# Reshaping a nanobody against an AB hydrolase-1 domain protein

The target is an AB hydrolase-1 domain-containing protein from Alphaproteobacteria.

Target sequence: MKKSFNFILVHGWAFDSSFWSGLKILLEKKTFCSEVTCIDLGFFLSESKKKKSLKILKDQIFVVHSLGLQWFLNKKINCELLINFFGSPNFIKFQNNQKMKKRILNKMISRFRVNPDLVLKDFYSKCGVKYSNKKINKNILLNYLIDLRDKDQEKEFMMQNFKKVSFFNKKDEIFSSSKYMLEKLRDKNHQIFFLDENEHSLPFSNPLKTLELIEKSLKL

Starting nanobody, numbered sequentially rather than by an antibody scheme: QVQLVESGGGLVQPGGSLRLSCAASGFSFEYAHMNWYRQVPGQGLEWVTSIASNGRINYADSVKGRFTVSRDNPKSTVSLQMNSLKPEDTGVYYCMAIYLSPEGGAHWGQGTQVTVSS

A model of the two together, with the target as the first chain:
């Protein structure tokens, strides 16, 4: 491919733009990449945050992780390609054991109201990372967690005409993708791949593998 | 200020061994995902191994069974034991840290040369 793209990277719940730091450096060296922008969803109280308008540009590729898909769908953006890592347009509906998963999420929300640090420590453990003791924006984290439980964006996801590529882990402890998800979300504009991986945070933990998957997606 | 300083490179014959060390400072080392990369002549940058903040280790297929990565959080060091070295292991070896932080990013050392030649 001789075409060059602007990449927009969107992290998931309880992360920030540093989630992409390893991938950004690798991606910026590729001839198919002209610019990398990492979105910050505002989960931490930090002096480094700048509010930036998202510019809708031609030749944009969005790379979203987990909850980052929900953010993307809320923005109603057109793009050249959406690359989705482990995100679902309906977090509960497309998991195995939906009723149990909803009860677990309700309990997580309830516990988050009382002791957010304990909930975050458990979440990060399931993601394979250590939590640092940063000041959190409790309200933003909680609101997105409630949205994760309650929002259904299947229609928005399926009505998009641009190309979509989704990756899921077979052994993801955060999102246990169901066979029903595969049946409902596959179409001519959406290819779905399952990885022999178990880390929800793959784009952070293995940037080179993530780059290989991005390169695969560009060739499809 | 973040610093990563690699050491232990050198010239070694095929089948030999080297131990690389990376001394880190200026960030909370225990929260970092630590990596070794190498710049191989004519092939560009290659990932070699990683050791996550939770202790999980991964190796590139080309080095499995020959290389061993370890970390010492109290000393803020990561080490790479390289055994059964081959000419194709020749390159500049870089230590790299990925850290979840507002000031975070990927931080690279200046590299140490490893040459495997008879």
């Amino acid at each position: 491919m001789k075409k060059s793209f602007n990449f927009i990277l969107v992290h998931g719940w309880a992360f920030d733009s540093s989630f992409w730091s390893g991938l950004k450096i690798l991606l910026e060296k590729k001839t198919f990449c002209s610019e990398v922008t990492c979105i910050d969803l505002g989960f931490f109280l930090s002096e480094s945050k700048k509010k930036k308008s998202l510019k809708i540009l031609k030749d944009q590729i969005f790379v979203v992780h987990s909850l980052g898909l929900q953010w993307f769908l809320n923005k109603k953006i057109n793009c050249e390609l959406l690359i989705n890592f482990f995100g679902s347009p309906n977090f509960i509906k497309f998991q195995n054991n939906q009723k149990m998963k909803k009860r677990i999420l309700n309990k997580m929300i309830s516990r988050f109201r009382v002791n957010p640090d304990l909930v975050l420590k458990d979440f990060y453990s399931k993601c394979g990372v250590k939590y640092s003791n940063k000041k959190i924006n409790k309200n933003i984290l909680l609101n997105y967690l409630i949205d994760l439980r309650d929002k259904d964006q299947e229609k928005e996801f399926m009505m998009q005409n641009f190309k979509k590529v989704s990756f899921f882990n077979k052994k993801d402890e955060i999102f246990s993708s169901s066979k029903y998800m595969l049946e409902k979300l596959r179409d001519k504009n959406h290819q779905i791949f399952f990885l022999d991986e178990n880390e929800h945070s793959l784009p952070f933990s293995n940037p080179l593998k993530t780059l290989e998957l991005i390169e695969k997606s560009l060739k499809l | 200020q973040v610093q990563l300083v690699e050491s232990g490179g050198g010239l070694v014959q095929p089948g030999g061994s080297l131990r690389l060390s990376c001394a880190a400072s200026g960030f909370s080392f225990e929260y970092a995902h630590m990596n070794w990369y190498r710049q191989v002549p004519g092939q560009g940058l290659e990932w070699v191994t990683s050791i996550a903040s939770n202790g999980r280790i991964n190796y590139a297929d080309s080095v499995k069974g020959r290389f061993t990565v370890s970390r010492d959080n109290p000393k803020s060091t990561v080490s790479l034991q390289m055994n059964s070295l081959k000419p194709e292991d020749t390159g500049v070896y870089y230590c790299m840290a990925i850290y979840l932080s507002p000031e975070g990013g990927a931080h690279w050392g200046q590299g140490t040369q490893v040459t495997v030649s008879s």

Every structure and binding effect here is computed, and nothing has been measured.

## N54A+G105L

How does N54A+G105L alter the interaction with the target? It is predicted to be greatly diminished. In the starting design, our first template, N54 in CDR2 rests against target G128, and G105 in CDR3 grazes target S21. The mutations shorten one side chain and add bulk at the other site. The candidate has no reliable placement, so either could be responsible.

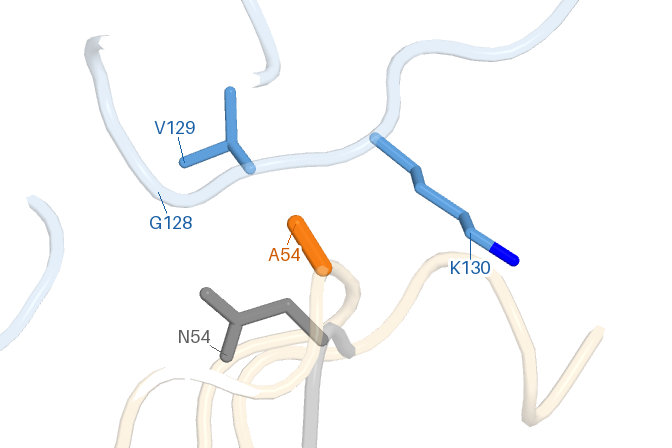
N54A beside target G128, V129 and K130, with the old side chain gray, the new one orange and target residues blue. Throughout, dashed lines are the polar contacts of just the one model drawn; a bond that most other predictions lack is treated as absent in the text.

## L100I+G105K

Is L100I+G105K expected to bind less well than the template? Yes, far weaker binding is predicted. L100 in CDR3 nestles against the target's hydrophobic F15, V129 and F204. Isoleucine branches closer to the backbone and may fit differently, while lysine adds length and charge at 105. No convincing complex emerges.

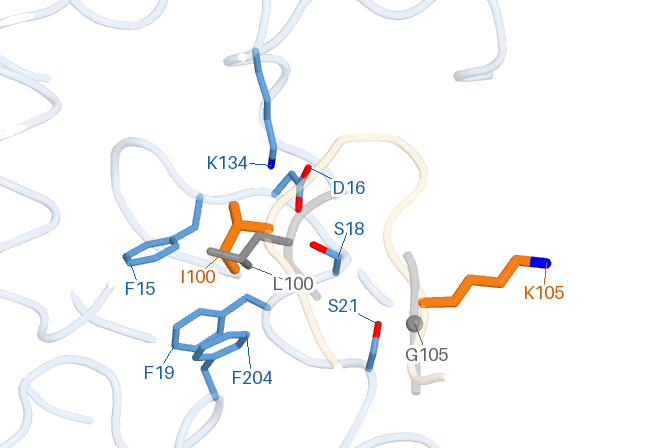
L100I+G105K with target F15, S21 and F204.

## L100Q+P102L

Imagine the template carrying L100Q+P102L: how would its affinity compare? It is predicted to be much lower, with the binding position uncertain. Glutamine brings a polar amide to a greasy patch, and replacing P102, which lies against target K134, may loosen CDR3.

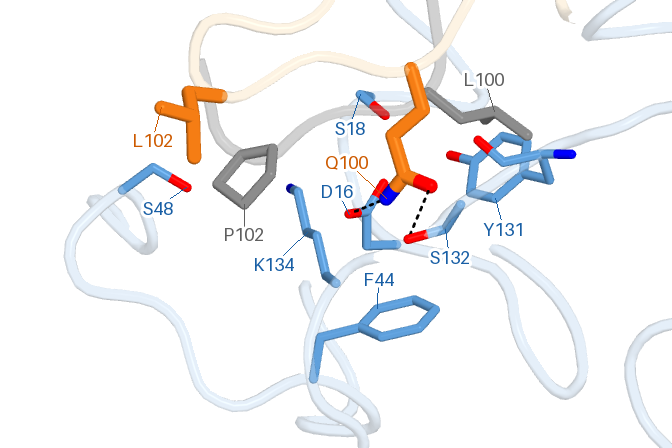
L100Q+P102L with target D16, Y131 and K134.

## G105Y

How does G105Y change recognition of the target? Predicted recognition worsens, and the binder finds no settled position. Leucine, lysine and tyrosine at 105 all appear in losing candidates, this time without a second mutation. That suggests little room beside target S21, or a loop that needs glycine's flexibility.

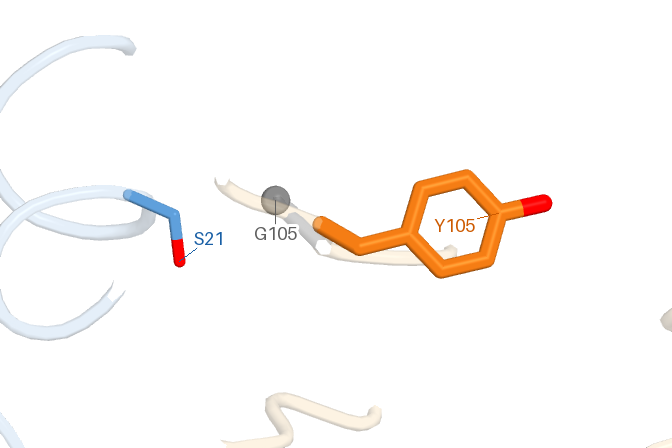
G105Y next to target S21.

## Y99F+P102T

What does Y99F+P102T do to the interaction? The modelled interaction weakens. Y99 in CDR3, which only brushes target S18 and F204, loses its hydroxyl, and threonine replaces the proline against target K134. Without a dependable complex, the cause stays unclear.

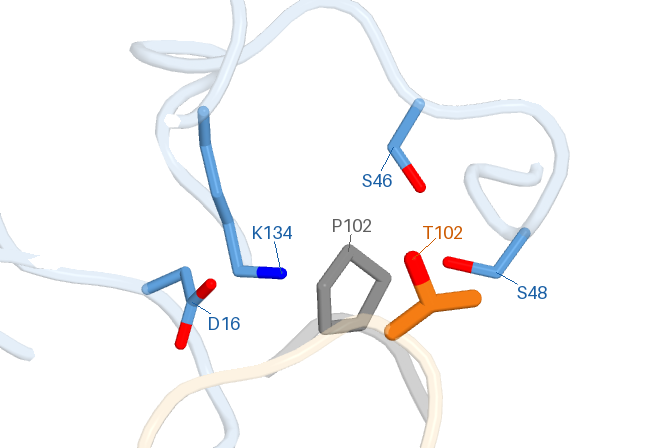
P102T near target D16 and K134, with the variant laid onto the earlier design's pose.

## S101T+P102D

Should we anticipate weaker binding from S101T+P102D? Yes, much weaker binding is predicted. The backbone of S101 in CDR3 hydrogen-bonds to target S18, and a branched threonine might disturb that geometry. Aspartate could in principle pair with target K134, but no trustworthy arrangement appears.

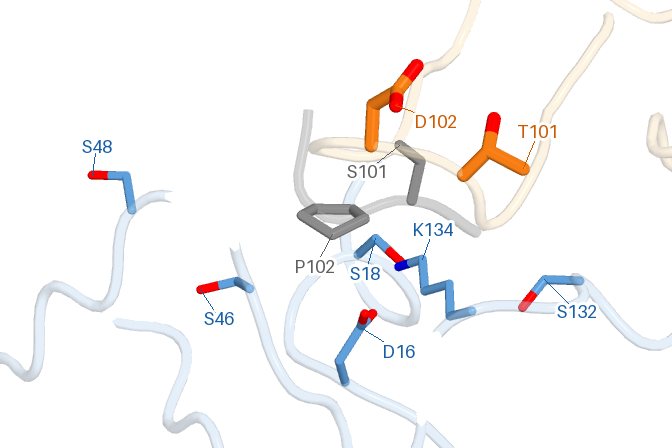
S101T+P102D with target D16, S18 and K134.

## R56I+P102L

Suppose only R56I+P102L separates a candidate from the template: how does its affinity compare? It is far lower, by prediction. R56 in CDR2 forms a salt bridge with target E199, which uncharged isoleucine cannot supply. That loss is a plausible cause, but the proline changes too, and the complex cannot be placed reliably.

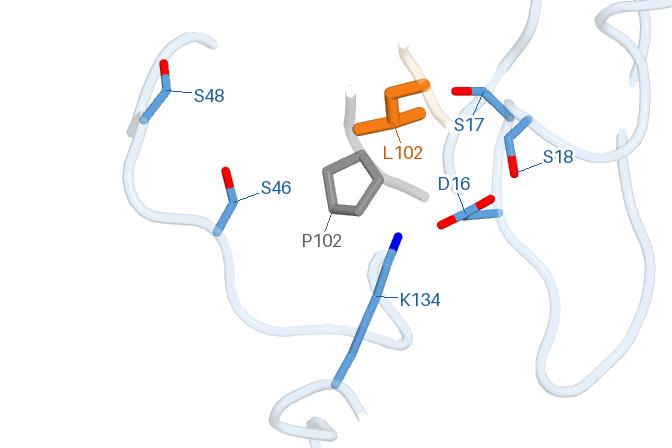
P102L near target D16, S18 and K134.

## N54Y+E103R

How is recognition affected by N54Y+E103R? Predicted recognition improves, and this becomes the template. Where N54 meets only target G128, the broad tyrosine ring covers target S125, G128, V129 and K130. Binder L100 also gains contact with target F19 and Y131. Position 103 in CDR3 has no lasting contact before or after, so tyrosine is the likelier contributor, although the charge reversal may matter.

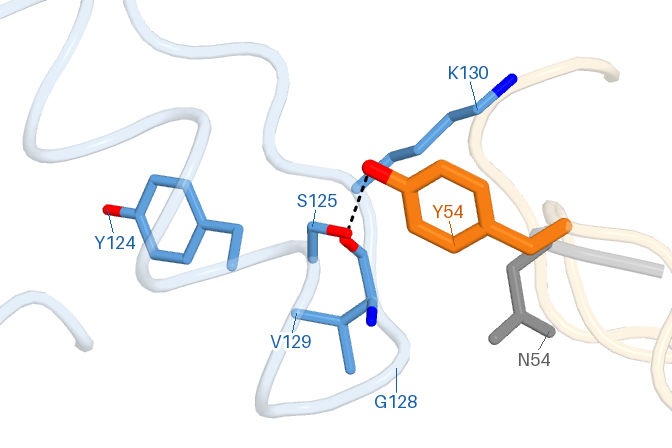
N54Y with target S125, G128, V129 and K130.

## A52G+P102N

How does the interaction respond to A52G+P102N? It is predicted to strengthen, and both mutations carry forward. Position 52 in CDR2 makes no consistent contact either way. In this template P102 skims target D16, S46, Y131 and N133, whereas asparagine lightly meets target K134. These contacts do not explain the gain, but proline is evidently replaceable here.

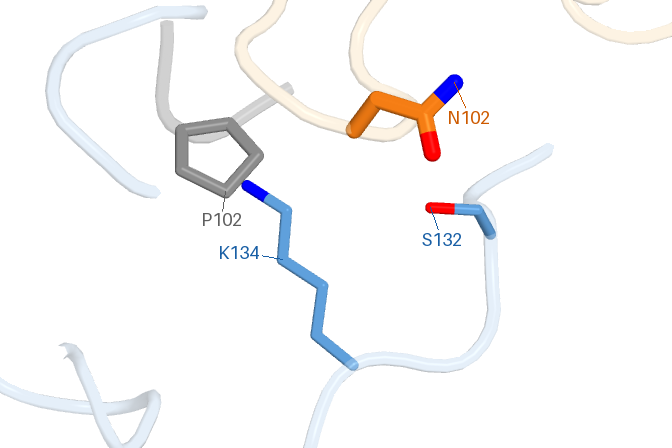
P102N with target S132 and K134, the old binder laid onto the new pose.

## Y54R+L100Y

Is Y54R+L100Y predicted to bind less well than the template? Yes, far poorer binding is expected, with no credible docking. Arginine replaces the ring that covers target G128 to K130, bringing positive charge near that lysine. Tyrosine may be too large or polar for leucine's place among target F15, Y131 and F204.

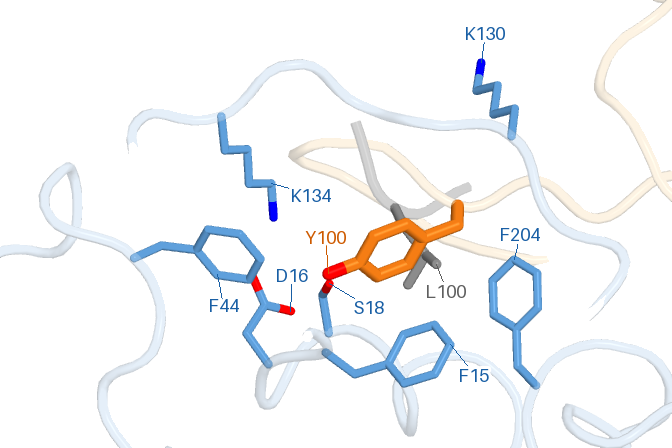
L100Y with target F15, D16 and F204.

## E30R+R56G

Picture the template with E30R+R56G: how does its affinity compare? Computed affinity is much lower. Position 30 in CDR1 just reaches target K130 with either charge. R56, however, now forms a salt bridge with target E173, hydrogen-bonds to the backbone of target N198 and lies against N198 and E199. Glycine keeps none of this, making it the main suspect.

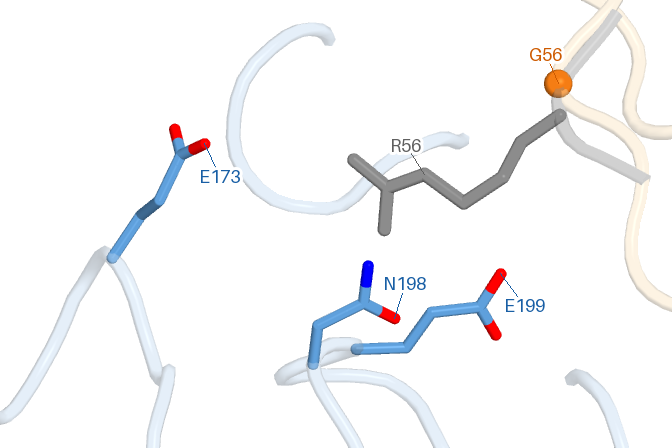
R56G with target E173, N198 and E199.

## E30R+M96L

What happens to recognition with E30R+M96L? It worsens in the prediction. Position 30 again keeps its faint contact with target K130. M96, at the base of CDR3, sits against target P207, which the shorter leucine only grazes. Lost reach may matter, as may placing arginine near a lysine.

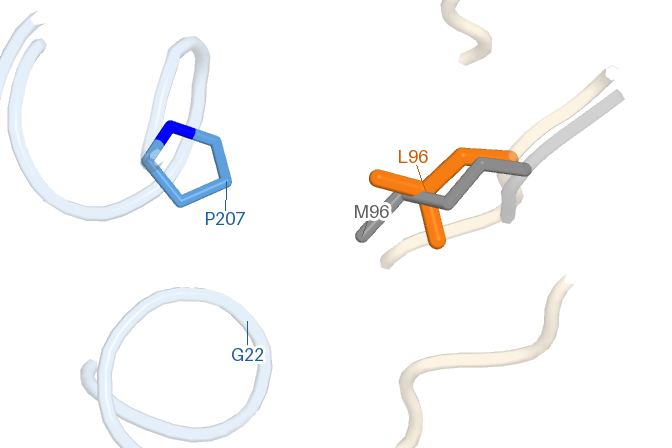
M96L with target G22 and P207.

## R56Y

How does R56Y alter the interaction? The modelled interaction is sharply diminished. Tyrosine retains none of arginine's contacts with target E173, N198 and E199, and binder Y31 loses its contact with target Y131. Together with the isoleucine and glycine candidates, this single mutation suggests that the acidic patch needs a long, positively charged partner.

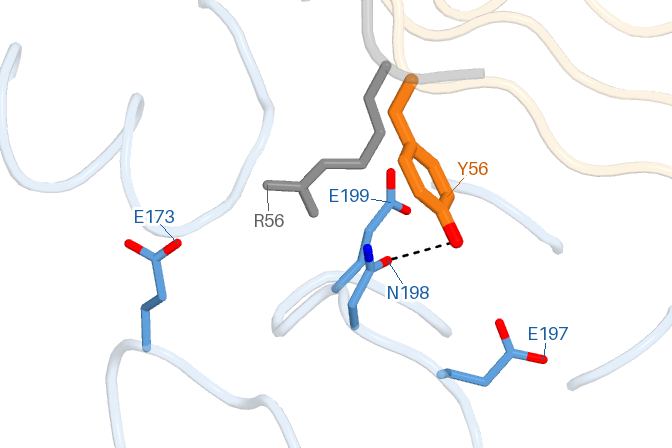
R56Y with target E173, N198 and E199.

## I98V

Would one anticipate weaker binding from I98V? No, better binding is predicted, and valine joins the template. I98 in CDR3 leans on target F204, while valine, one carbon smaller, meets both F204 and target S205. It may let the loop sit more snugly while remaining hydrophobic.

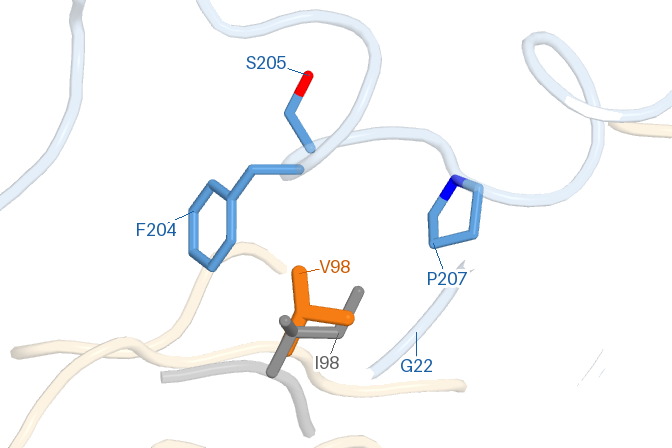
I98V with target F204, S205 and P207.

## V98I+L100W

If the template takes on V98I+L100W, how does affinity compare? It is predicted to be far lower. Restoring isoleucine trades target S205 for P207 and undoes a favorable mutation. Tryptophan keeps target F15 and F204, reaches target F44 and Y124, and hydrogen-bonds to target D16 and S18, but gives up target V129 and Y131. New contacts need not mean a better fit: leucine's shape may suit this patch best.

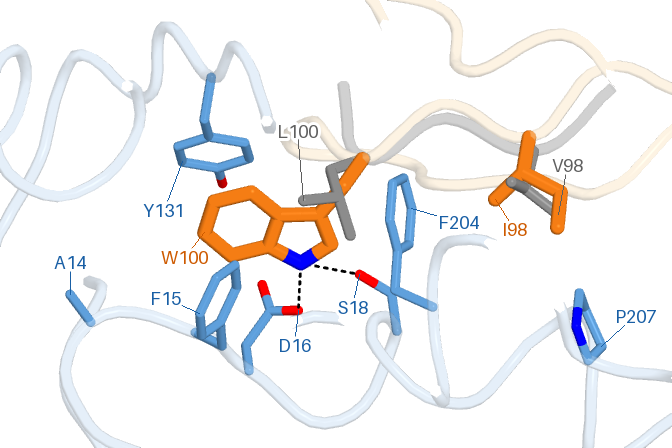
V98I+L100W with target F15, D16, S18, F204 and P207.

## N58S+N102P

How does N58S+N102P affect recognition? Predicted recognition improves, giving a new template. Serine at 58 in CDR2 drops a hydrogen bond to target N198. Proline gives up the backbone hydrogen bonds N102 makes in this template with target S132 and K134, and only skims target D16, Y131 and N133.

Elsewhere, binder L100 gains target F19, and the backbones of binder S101 and G105 hydrogen-bond to target S18 and S21, respectively. Proline may brace CDR3 in a useful shape, but an earlier winner removes it, so its value may depend on context, or serine may deserve the credit.

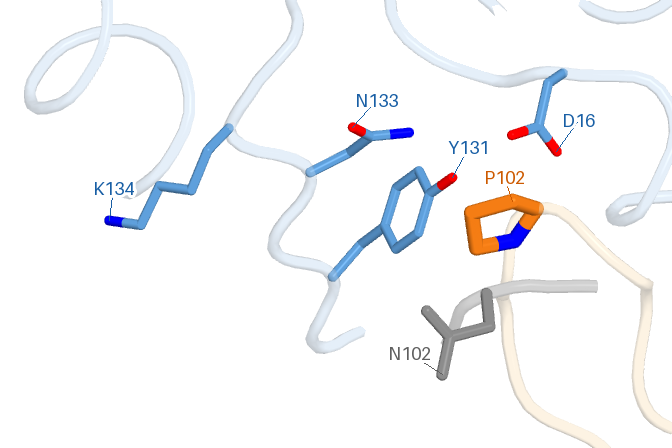
N102P with target D16, Y131, N133 and K134.

## L100K+S101R

What effect does L100K+S101R have on the interaction? It is predicted to weaken greatly, leaving no well-defined complex. Lysine puts a charge where leucine meets target F15, F19, V129, Y131 and F204, and burying charge is generally costly. Arginine may also disturb the backbone bond from 101 to target S18.

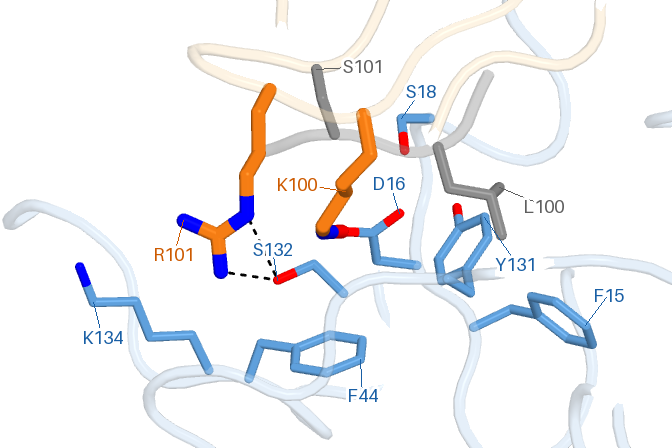
L100K+S101R with target F15, S18 and Y131.

## Y31D+Y99F

Would Y31D+Y99F be predicted to bind less well than the template? Yes, weaker binding is expected. Y31 in CDR1 lies along target K130 and Y131, whereas aspartate only brushes K130 despite its complementary charge. Position 99 stays in slight contact with target F204. Binder L100 loses target F19, and the backbone bonds to target S18 and S21 disappear. Losing the ring at 31 is a plausible cause, though Y99F appears in another losing candidate too.

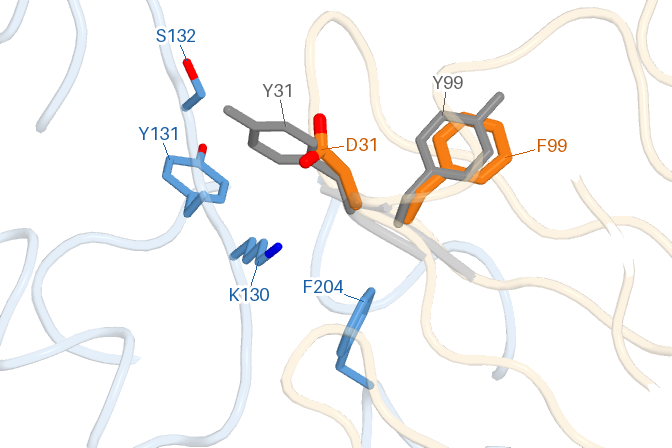
Y31D+Y99F with target K130, Y131 and F204.

## What this target wants from a binder

The best design carries A52G+N54Y+N58S+I98V+E103R, with proline back at 102. It is predicted to bind far better than the start, through a confidently modelled interface.

Final nanobody: QVQLVESGGGLVQPGGSLRLSCAASGFSFEYAHMNWYRQVPGQGLEWVTSIGSYGRISYADSVKGRFTVSRDNPKSTVSLQMNSLKPEDTGVYYCMAVYLSPRGGAHWGQGTQVTVSS

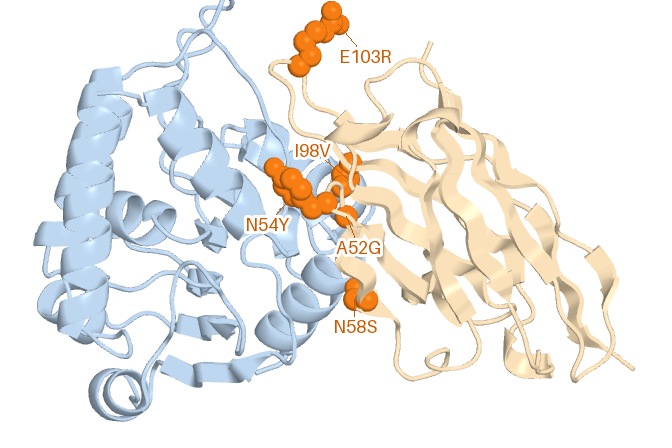
The final complex, with the target pale blue, the binder pale orange and side chains that differ from the start as orange spheres.

The predictions favor leucine at binder position 100, among target F15, F19, V129, Y131 and F204, with a compact valine at 98 against target F204 and methionine at 96 reaching target P207. They favor tyrosines at 31 and 54 along the target's G128 to Y131 loop, and arginine at 56 facing the acidic region around target E199. Small S101 and G105 appear to let the CDR3 backbone bond to target S18 and S21.

Binder H33, N35, Y37, L45 and W47 meet target F204 to L208, and binder S53 bonds to the backbone of target K130, but no candidate tests alternatives there.

The predictions argue against bulk at 105, losing the charge at 56, and replacing L100, although L100 is only ever changed alongside another residue. Overall, they favor a close fit over simply adding size or hydrogen bonds.